User: The site on this ATP dependent DNA ligase-like protein from Bacillaceae mixes exposed aromatic rings with acidic and basic side chains. How can an antibody Fv cover the greasy parts while accommodating the charges?

Target: MVTHCQYFEAIKQHELEGIVQKKADSKYQINKRSHDWLKVINYQYEDVYISGLRKDEFGLLLNFDNGRYAGLLEFMSQVNRKEFYKQYRDYIVEENDKFIYLDPKLKAKVKYRNLTKKGLLRIPSFVKWAN

Starting Fv: VH: QVQLQQPGAELVKPGASVKLSCKASGYDIDFFDMHWVKQRPGRGLEWIGRIFPFFDEAAYNEKFKSKATLQVDKPSSTAYMQLSSLTSEDSAVYYCARVSDGFPYAFAYWGQGTTLTVSS VL: QAVVTQESALTTSPGETVTLTCRSSTGDDDSLPMPNWVQEKPDHLFTGLIGGNSNRVPGVPARFSGSLIGDKAALTITGGQTEDEAIYFCALRHEGLWVFGGGTKLTVL

A model of the two together, with the target as the first chain:
């Protein structure tokens, strides 16, 4: 839950976590005083399928549920990377010199701040495996 | 905690090859890229390349493709960069570095650097 | 390949705010979403400051902040201190390859 302060709108398409507005018009701690800086992290969440991986750098190709390309996942903890690498071979469909493509069966929840102009997840981060 | 350990110095003759090491600890080296960076006085930093140990695949700055070869010895958790046909232009400090695994995506971990001197 | 340009040197005084900038020759490609800032202090002591444009590495003082201004990445030091005298490098990623700038020498007098 948001720690308090207030109304937060899609302020910028780009992630602005920590742009504190020290913005002087802030200092609002509680609900009746509306002002202070509001330093809010507004994440969106999406369920995606892992449809491939890079070979020369860590990175997982993501698809939305409808099969459309959703972007590249580069933020994932060591524990979850290890789990992925133990099992990805079971899903291999095709491979070239840069990518291994997977049958999109591995489902994950990711978080992101906004979509790119092309409708991709901007800088998605792994949250958890989803079913 | 993540640590990258490099030898402090190497002295080599022109024309030789050298293999610089970077011993990683505090994480499983298999799952993270290792980057190499060159620093000469007045020339800033130059990214040499990276290697992803799981697939033993590397990518290089075009300037360094004929000079550097990146390798990893997984059992010892040690990354290596071999520099060939050494000249005085190769005298520099060389760093290994790793990016963070979560947010933020930053060059968060650096070795202390190996000073390579190429001299007759 | 892309060239990353930084001011060669800047001078500031303790307590003042200074902004360092970083621009890619290609302008507006995917590399801008991943600006990195790294500090070098004497004896080759490198510290990652900022990644992913605006996110401080844990342990980095709050006076350091990163932002995007138009086609530039910016590092702002609010209320600079004498220990902030250092060389600051930015790094941008273009198509999976990294390019460092030449570094900005910050002098604090």
């Amino acid at each position: 839950m948001v720690t308090h302060c207030q109304y937060f709108e899609a302020i910028k398409q780009h992630e602005l976590e920590g742009i504190v507005q020290k913005k002087a018009d802030s200092k609002y701690q509680i609900n009746k005083r509306s002002h202070d800086w509001l330093k809010v992290i507004n994440y969106q969440y999406e369920d995606v399928y892992i449809s491939g991986l890079r070979k020369d750098e860590f990175g997982l190709l993501l698809n939305f549920d409808n099969g459309r390309y959703a972007g590249l996942l580069e933020f994932m903890s060591q524990v979850n990377r290890k789990e992925f690498y133990k099992q990805y071979r079971d899903y291999i469909v095709e491979e070239n010199d840069k990518f291994i493509y997977l049958d999109p069966k591995l489902k994950a929840k990711v978080k992101y701040r906004n979509l790119t102009k092309k409708g991709l997840l901007r800088i998605p981060s792994f949250v958890k495996w989803a079913n | 905690q993540v640590q990258l350990q490099q030898p402090g110095a190497e002295l080599v003759k022109p024309g030789a090859s050298v293999k610089l090491s970077c011993k990683a600890s505090g994480y499983d080296i298999d799952f993270f890229d290792m980057h190499w960076v060159k620093q000469r006085p007045g020339r800033g930093l130059e990214w040499i390349g990276r290697i992803f140990p799981f697939f033993d695949e590397a990518a290089y700055n075009e300037k360094f493709k004929s000079k550097a070869t990146l390798q990893v010895d997984k059992p010892s958790s040690t990354a290596y960069m071999q520099l060939s046909s050494l000249t005085s232009e190769d005298s520099a400090v060389y760093y290994c570095a790793r990016v963070s695994d979560g947010f933020p995506y930053a060059f968060a971990y650096w070795g202390q650097g190996t000073t390579l001197t190429v001299s007759s | 390949q892309a060239v990353v340009t930084q001011e060669s040197a800047l001078t500031t005084s303790p307590g003042e705010t200074v902004t360092l900038t970083c621009r890619s020759s290609t302008g507006d490609d995917d590399s801008l979403p991943m600006p990195n800032w790294v500090q070098e202090k004497p004896d080759h002591l490198f510290t990652g400051l900022i990644g992913g444009n605006s996110n401080r590495v844990p342990g980095v003082p709050a006076r350091f902040s990163g932002s995007l201004i138009g086609d530039k990445a910016a590092l702002t030091i609010t209320g600079g201190q004498t220990e902030d005298e250092a060389i600051y490098f930015c790094a941008l990623r273009h198509e999976g390859l990294w390019v460092f700038g030449g570094g900005t020498k910050l002098t604090v007098l």

Advisor: The complexes here are modelled, so every contact and binding outcome is a prediction rather than a measurement. Numbering is sequential along each chain; binder residues carry VH or VL, and all others are the target's.

Initially, VH F31 and VH F32 lie against the helix bearing Q78, R81, K82 and Y85. VH F52, VH F54 and VH F55 cover the area from Y85 and Y88 to the K55–F58 loop, where VH R50 forms salt bridges with D56 and E57. VH F103, VH Y105 and VL M34 gather around F75.

User: Is predicted binding up, down or flat after VH F55→W with VL M34→P?

Advisor: Far down. The tryptophan keeps the phenylalanine's neighbors, L53, K55, Y85, Y88 and I100. The proline meets E15 and L16 instead of F75, and the Fv shifts, bringing VH F103 against I123. Either mutation could be responsible, and neither is kept.

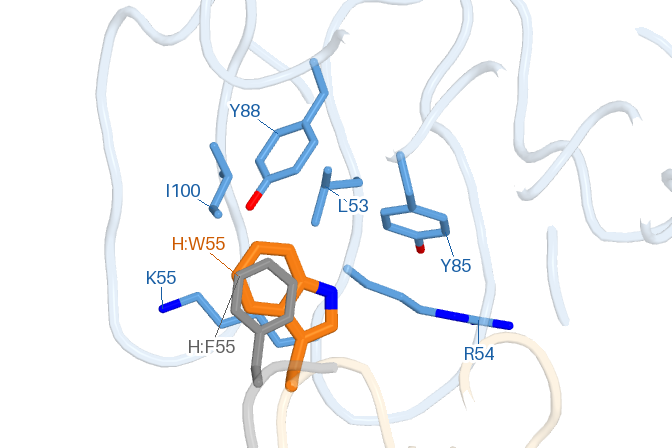
VH F55→W near L53, K55, Y85, Y88 and I100, with the old side chain gray, the new one orange and target residues blue. The close-ups each come from a single predicted structure, whose polar contacts are dashed; a bond that most other predictions lack is treated as absent in the text.

User: Is modelled binding lower or higher after VH F55→W with VH F103→Y?

Advisor: Much lower. The original rings sit against the L53 and I100 patch and against F75, respectively, but this variant has no reliable placement to compare. The tryptophan shared with the previous variant is a suspect, though it is not isolated.

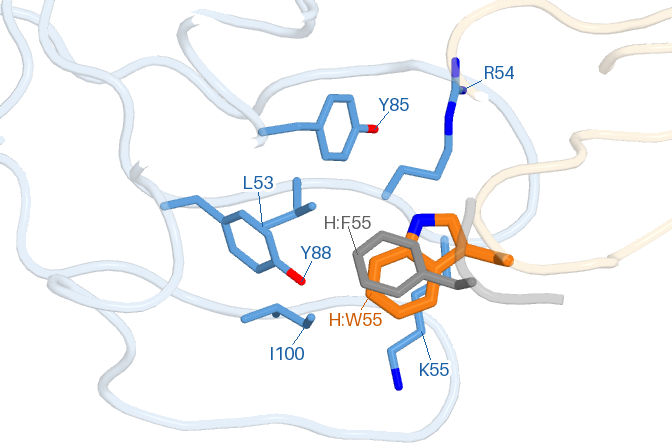
VH F55→W beside target L53, K55, Y85, Y88 and I100.

User: Does VH F103→W with VL N53→K raise, lower or preserve binding?

Advisor: It is predicted to preserve it. The larger ring keeps F75 and reaches I123, while VH Y105 gains a hydrogen bond to E57 in a shifted pose. VL position 53 makes no lasting contact either way. The added contacts bring no clear benefit, so the start remains the best design so far.

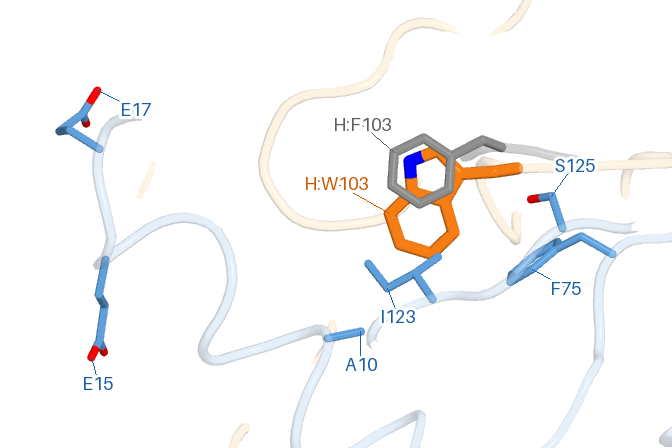
VH F103→W with target F75, I123 and S125.

User: Would VH F55→Q with VH D101→I strengthen the grip?

Advisor: No, the predicted grip is far weaker, and the Fv finds no dependable pose. Glutamine removes a ring from a largely hydrophobic patch. VH D101 bonds to M76 backbone to backbone, which isoleucine could in principle also do, but the mutations' effects cannot be separated.

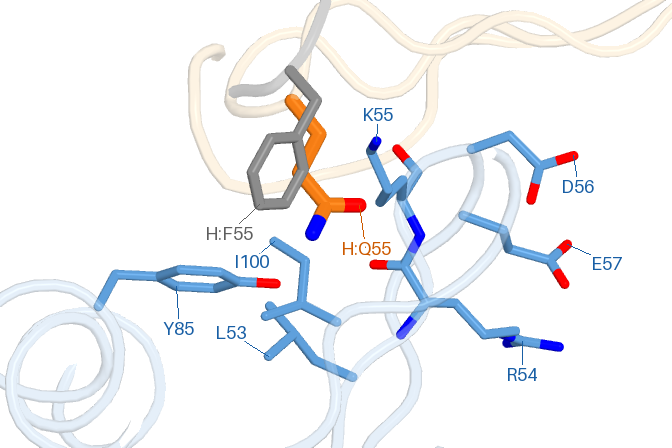
VH F55→Q, laid onto the earlier design's pose, near target L53, K55, Y85 and I100.

User: Would you expect VH D33→H with VH G102→F to help engage the target?

Advisor: No, they are expected to hinder engagement severely. VH D33 sits close to the like-charged E57, so replacing it looks attractive, but it also hydrogen bonds to the F58 backbone. VH G102 only grazes F75. Losing that bond or crowding the loop might be the cost, but the new contacts are too uncertain to tell.

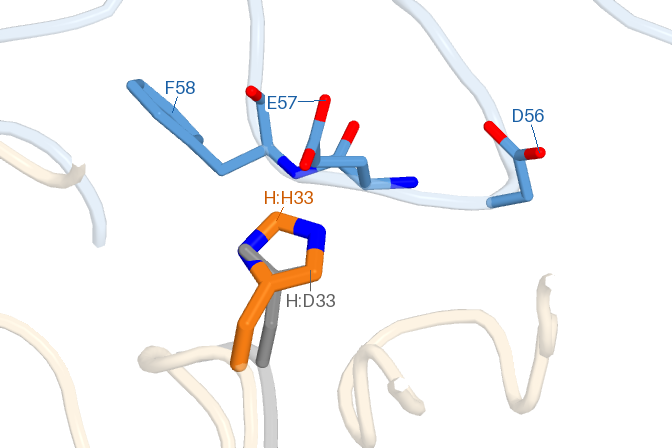
VH D33→H, laid onto the earlier design's pose, beside target D56, E57 and F58.

User: Is it fair to say that VH F55→L with VH G102→P outperforms the best design so far?

Advisor: No, it is predicted to underperform by a wide margin, with no trustworthy pose. Leucine may cover the L53 and I100 patch less fully than a ring, or proline may constrain the loop beside F75 where glycine is flexible.

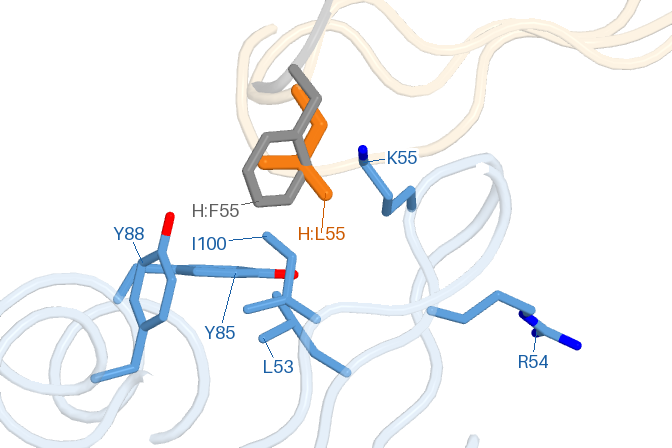
VH F55→L among target L53, K55, Y85, Y88 and I100.

User: Up, down or flat after VH F31→E?

Advisor: Predicted binding is sharply down. The phenylalanine rests on R81, K82 and Y85, with a backbone hydrogen bond to R81, whereas the glutamate variant cannot be placed with confidence. An acid might seem suited to these basic residues, but their hydrocarbon stems and the tyrosine ring probably prefer a nonpolar partner.

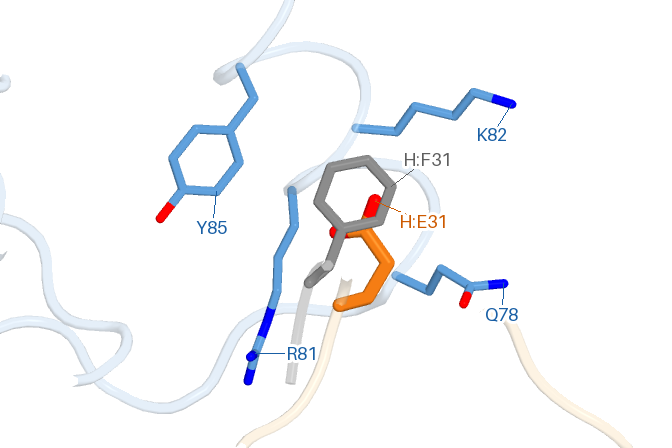
VH F31→E, laid onto the earlier design's pose, near target Q78, R81, K82 and Y85.

User: Is binding lower or higher after VH F52→L?

Advisor: Lower, in the prediction. The ring touches D56, E57, F58 and Y85, spanning loop and helix. Leucine keeps D56 and E57 and adds K55, but loses F58 and Y85. Those aromatic partners seem to matter more than the contact VH F103 gains with I123 as the pose moves.

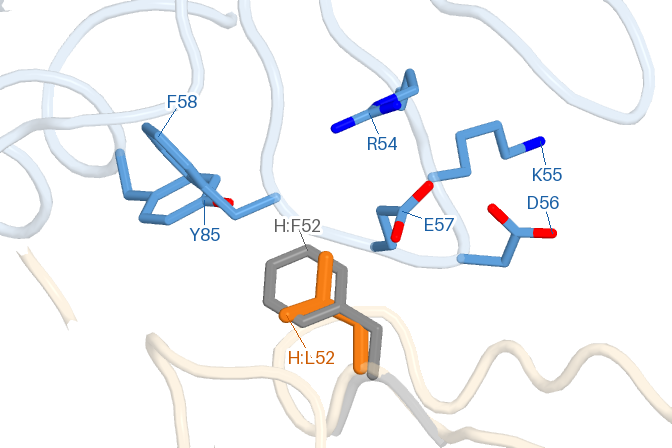
VH F52→L with target K55, D56, E57, F58 and Y85.

User: Does VH F55→Y raise, lower or preserve binding?

Advisor: It lowers computed binding. Tyrosine retains L53, K55 and I100, but in a shifted pose it trades packing against Y85 and Y88 for a hydrogen bond to Y88. That bond apparently does not repay the cost of fitting a hydroxyl here.

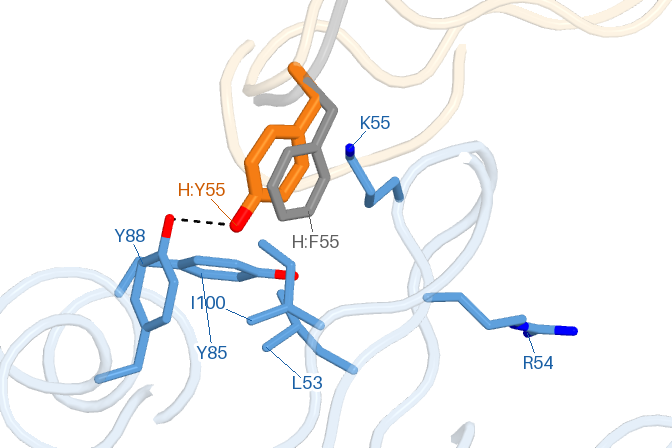
VH F55→Y near target L53, K55, Y85, Y88 and I100, with the old binder laid onto the new pose.

User: Would VH E57→K strengthen the grip?

Advisor: Yes, it strengthens predicted binding. Like the glutamate, lysine lies along K55 and D56, and with the pose adjusted it also hydrogen bonds to the D97 backbone. Its reach, and a positive charge near D56, plausibly explain the gain. This becomes the best design so far, and the mutation is carried forward.

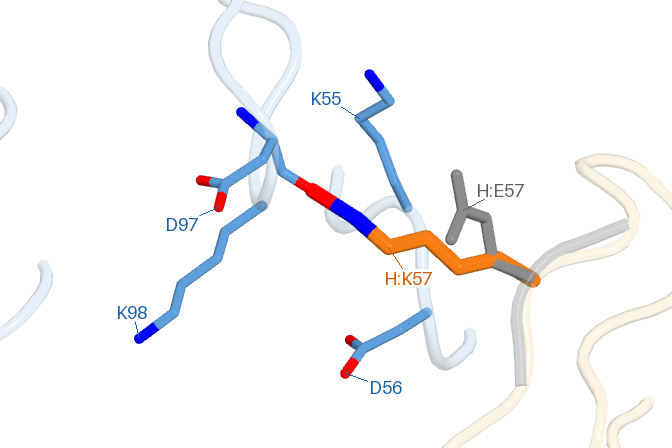
VH E57→K near target K55, D56, D97 and K98, with the old binder laid onto the new pose.

User: Would you expect VH F54→M to help engagement?

Advisor: No, modelled engagement seems unaffected. Methionine keeps Y85 but lets go of Y88, while a shift brings VH F31 against Q78. A flexible nonpolar side chain appears sufficient here, though the mutation is not kept.

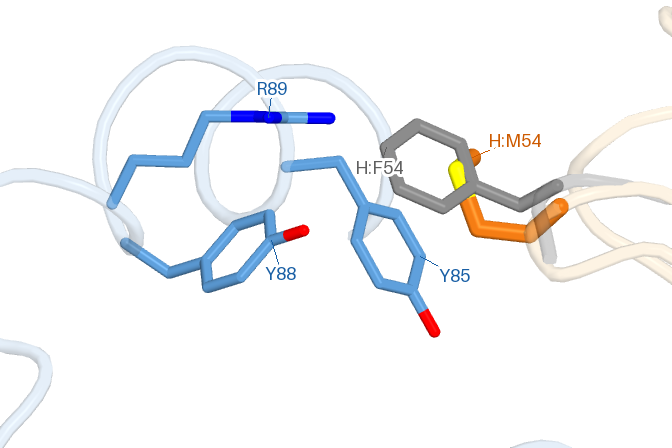
VH F54→M beside target Y85, Y88 and R89.

User: Does VH G102→L with VH Y105→N outperform the best design so far?

Advisor: Yes, it is predicted to outperform it. Where glycine only brushes F75, leucine settles against S77, which VH D101 now touches too. The asparagine gives up most of the tyrosine's contact with F75, and VH F103 leaves that ring, but VH P104 moves onto F75 and I123. The gain may come from this repacking of the whole loop, so neither mutation earns sole credit. Both join VH E57→K in the best design so far.

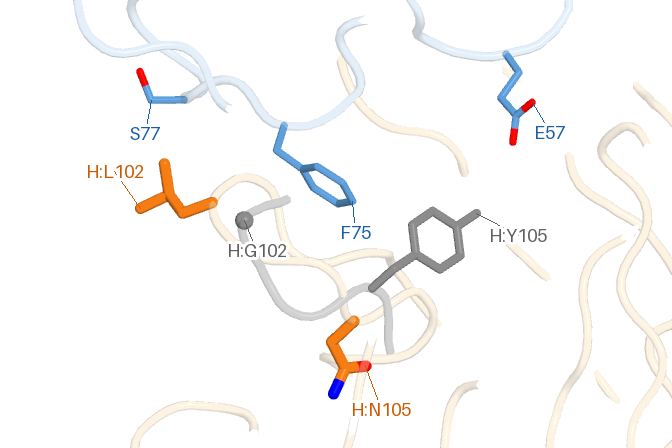
VH G102→L and VH Y105→N with target E57, F75 and S77.

User: Is binding up, down or flat after VH F52→D?

Advisor: Far down in the prediction, with no credible pose. The mutation removes the ring that meets F58 and Y85, and it probably puts a negative charge beside D56 and E57. That would explain a larger penalty than leucine's.

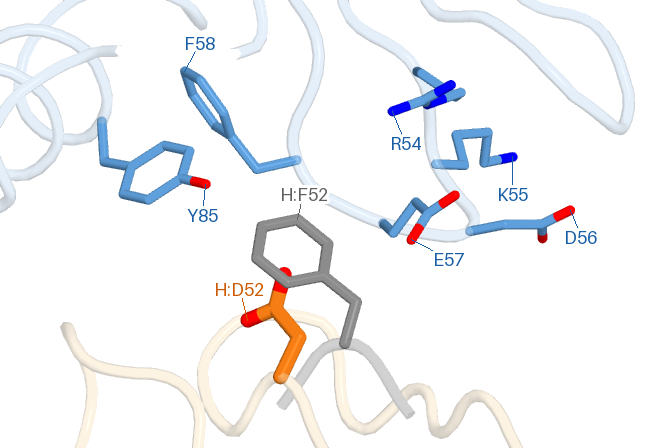
VH F52→D near target D56, E57, F58 and Y85.

User: Lower or higher after VH F31→M?

Advisor: Neither; predicted binding is essentially the same. Methionine preserves the packing against R81, K82 and Y85 and the backbone hydrogen bond. As the pose shifts, VH D28 gains a salt bridge to K82 and VH R50 loses its bridge to D56. Aromaticity seems dispensable here, but the phenylalanine stays.

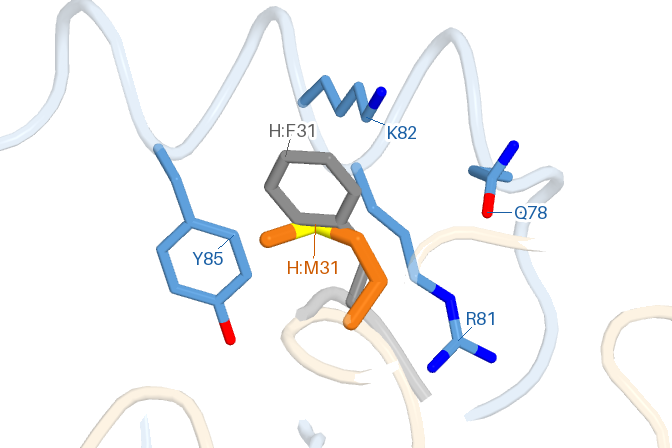
VH F31→M beside target Q78, R81, K82 and Y85.

User: Does VL S31→D raise, lower or preserve binding?

Advisor: It preserves modelled binding. Neither side chain holds a stable contact with the target. The pose moves, parting VH D101 from S77 and VH P104 from I123 without evident cost. The mutation is not adopted.

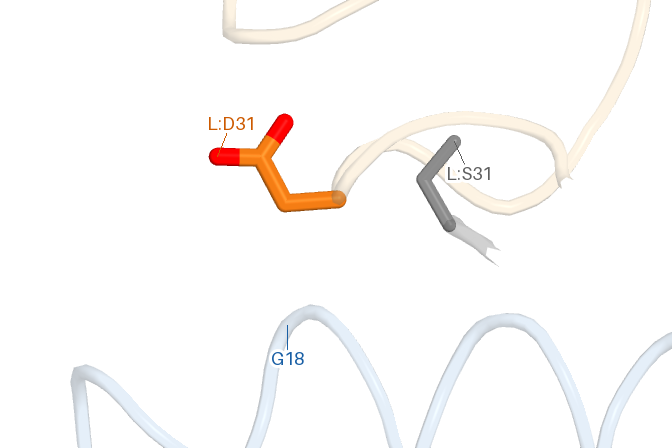
VL S31→D with target G18, the old binder laid onto the new pose.

User: Would VH F31→Q strengthen the grip?

Advisor: No, it greatly weakens the predicted grip. Glutamine keeps the backbone hydrogen bond and touches K82 and Y85, but no longer packs against R81. In the altered pose, VH R50 also loses its hydrogen bond to the D56 backbone. Since similarly sized methionine is tolerated and glutamate is not, polarity is the likely problem.

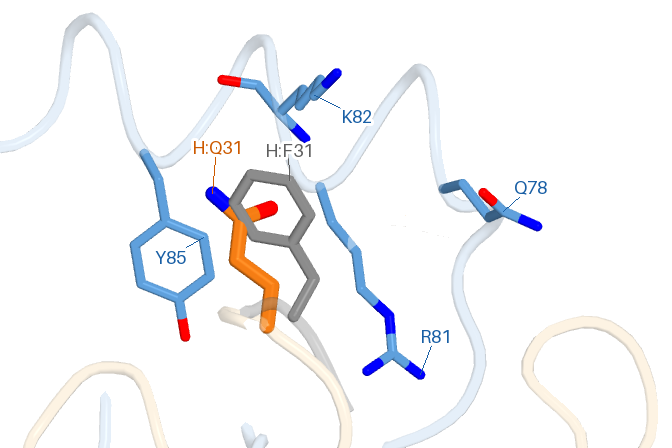
VH F31→Q near target Q78, R81, K82 and Y85.

User: Would you expect VH F32→Y with VH F52→D to help engagement?

Advisor: No, they are expected to hinder it greatly. VH F32 normally leans on Q78 and R81, and VH F52 spans loop and helix, but this variant has no convincing placement. The aspartate alone already causes a large drop, so the tyrosine's effect is unknown.

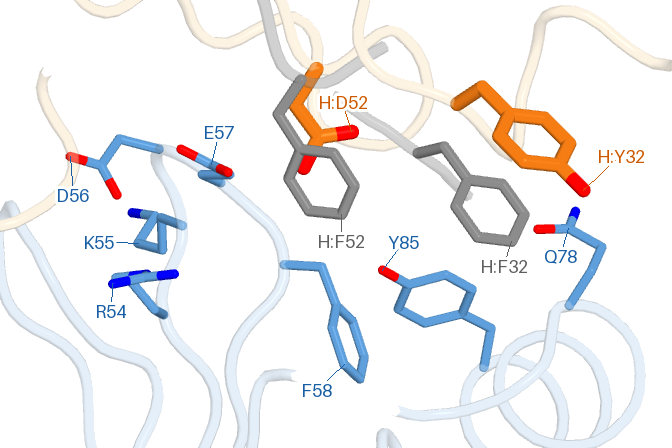
VH F52→D and VH F32→Y with target D56, E57, F58, Q78 and Y85.

User: Which design is best overall, and what does this target want?

Advisor: The best carries VH E57→K, VH G102→L and VH Y105→N, and is predicted to bind far better than the start. Its confidently modelled interface also includes a hydrogen bond from VL S54 to R113.

Final Fv: VH: QVQLQQPGAELVKPGASVKLSCKASGYDIDFFDMHWVKQRPGRGLEWIGRIFPFFDKAAYNEKFKSKATLQVDKPSSTAYMQLSSLTSEDSAVYYCARVSDLFPNAFAYWGQGTTLTVSS VL: QAVVTQESALTTSPGETVTLTCRSSTGDDDSLPMPNWVQEKPDHLFTGLIGGNSNRVPGVPARFSGSLIGDKAALTITGGQTEDEAIYFCALRHEGLWVFGGGTKLTVL

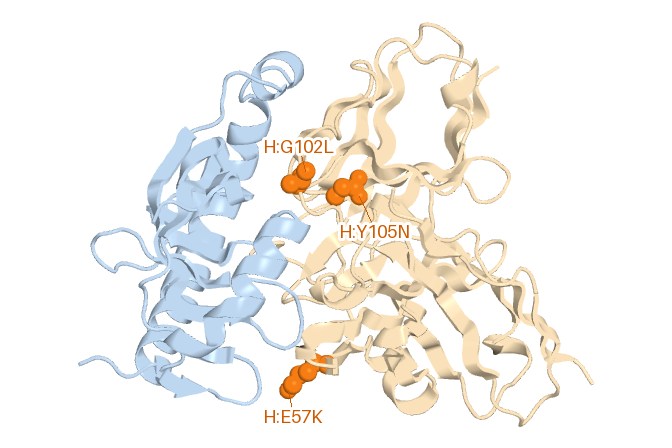
The whole final complex, with the target pale blue, the binder pale orange and side chains that differ from the start as orange spheres.

The predictions favor a nonpolar core with polar contacts around it. Phenylalanine does best among the residues tried at VH 52, between F58 and Y85, and at VH 55, against L53, K55 and I100. VH 31 and VH 54 accept phenylalanine or methionine along the helix. Nearby, the predictions favor lysine at VH 57, reaching the D97 backbone, and VH L102 together with VH N105, in a loop that covers S77, F75 and I123. VH R50 and VL R93 keep salt bridges to the acidic patch of D56, E57 and E74, although no variant tests them.

The changes to avoid are glutamate or glutamine at VH 31, leucine and especially aspartate at VH 52, and even an added hydroxyl at VH 55. Other replacements at VH 55 also look risky, though they appear only alongside a second mutation.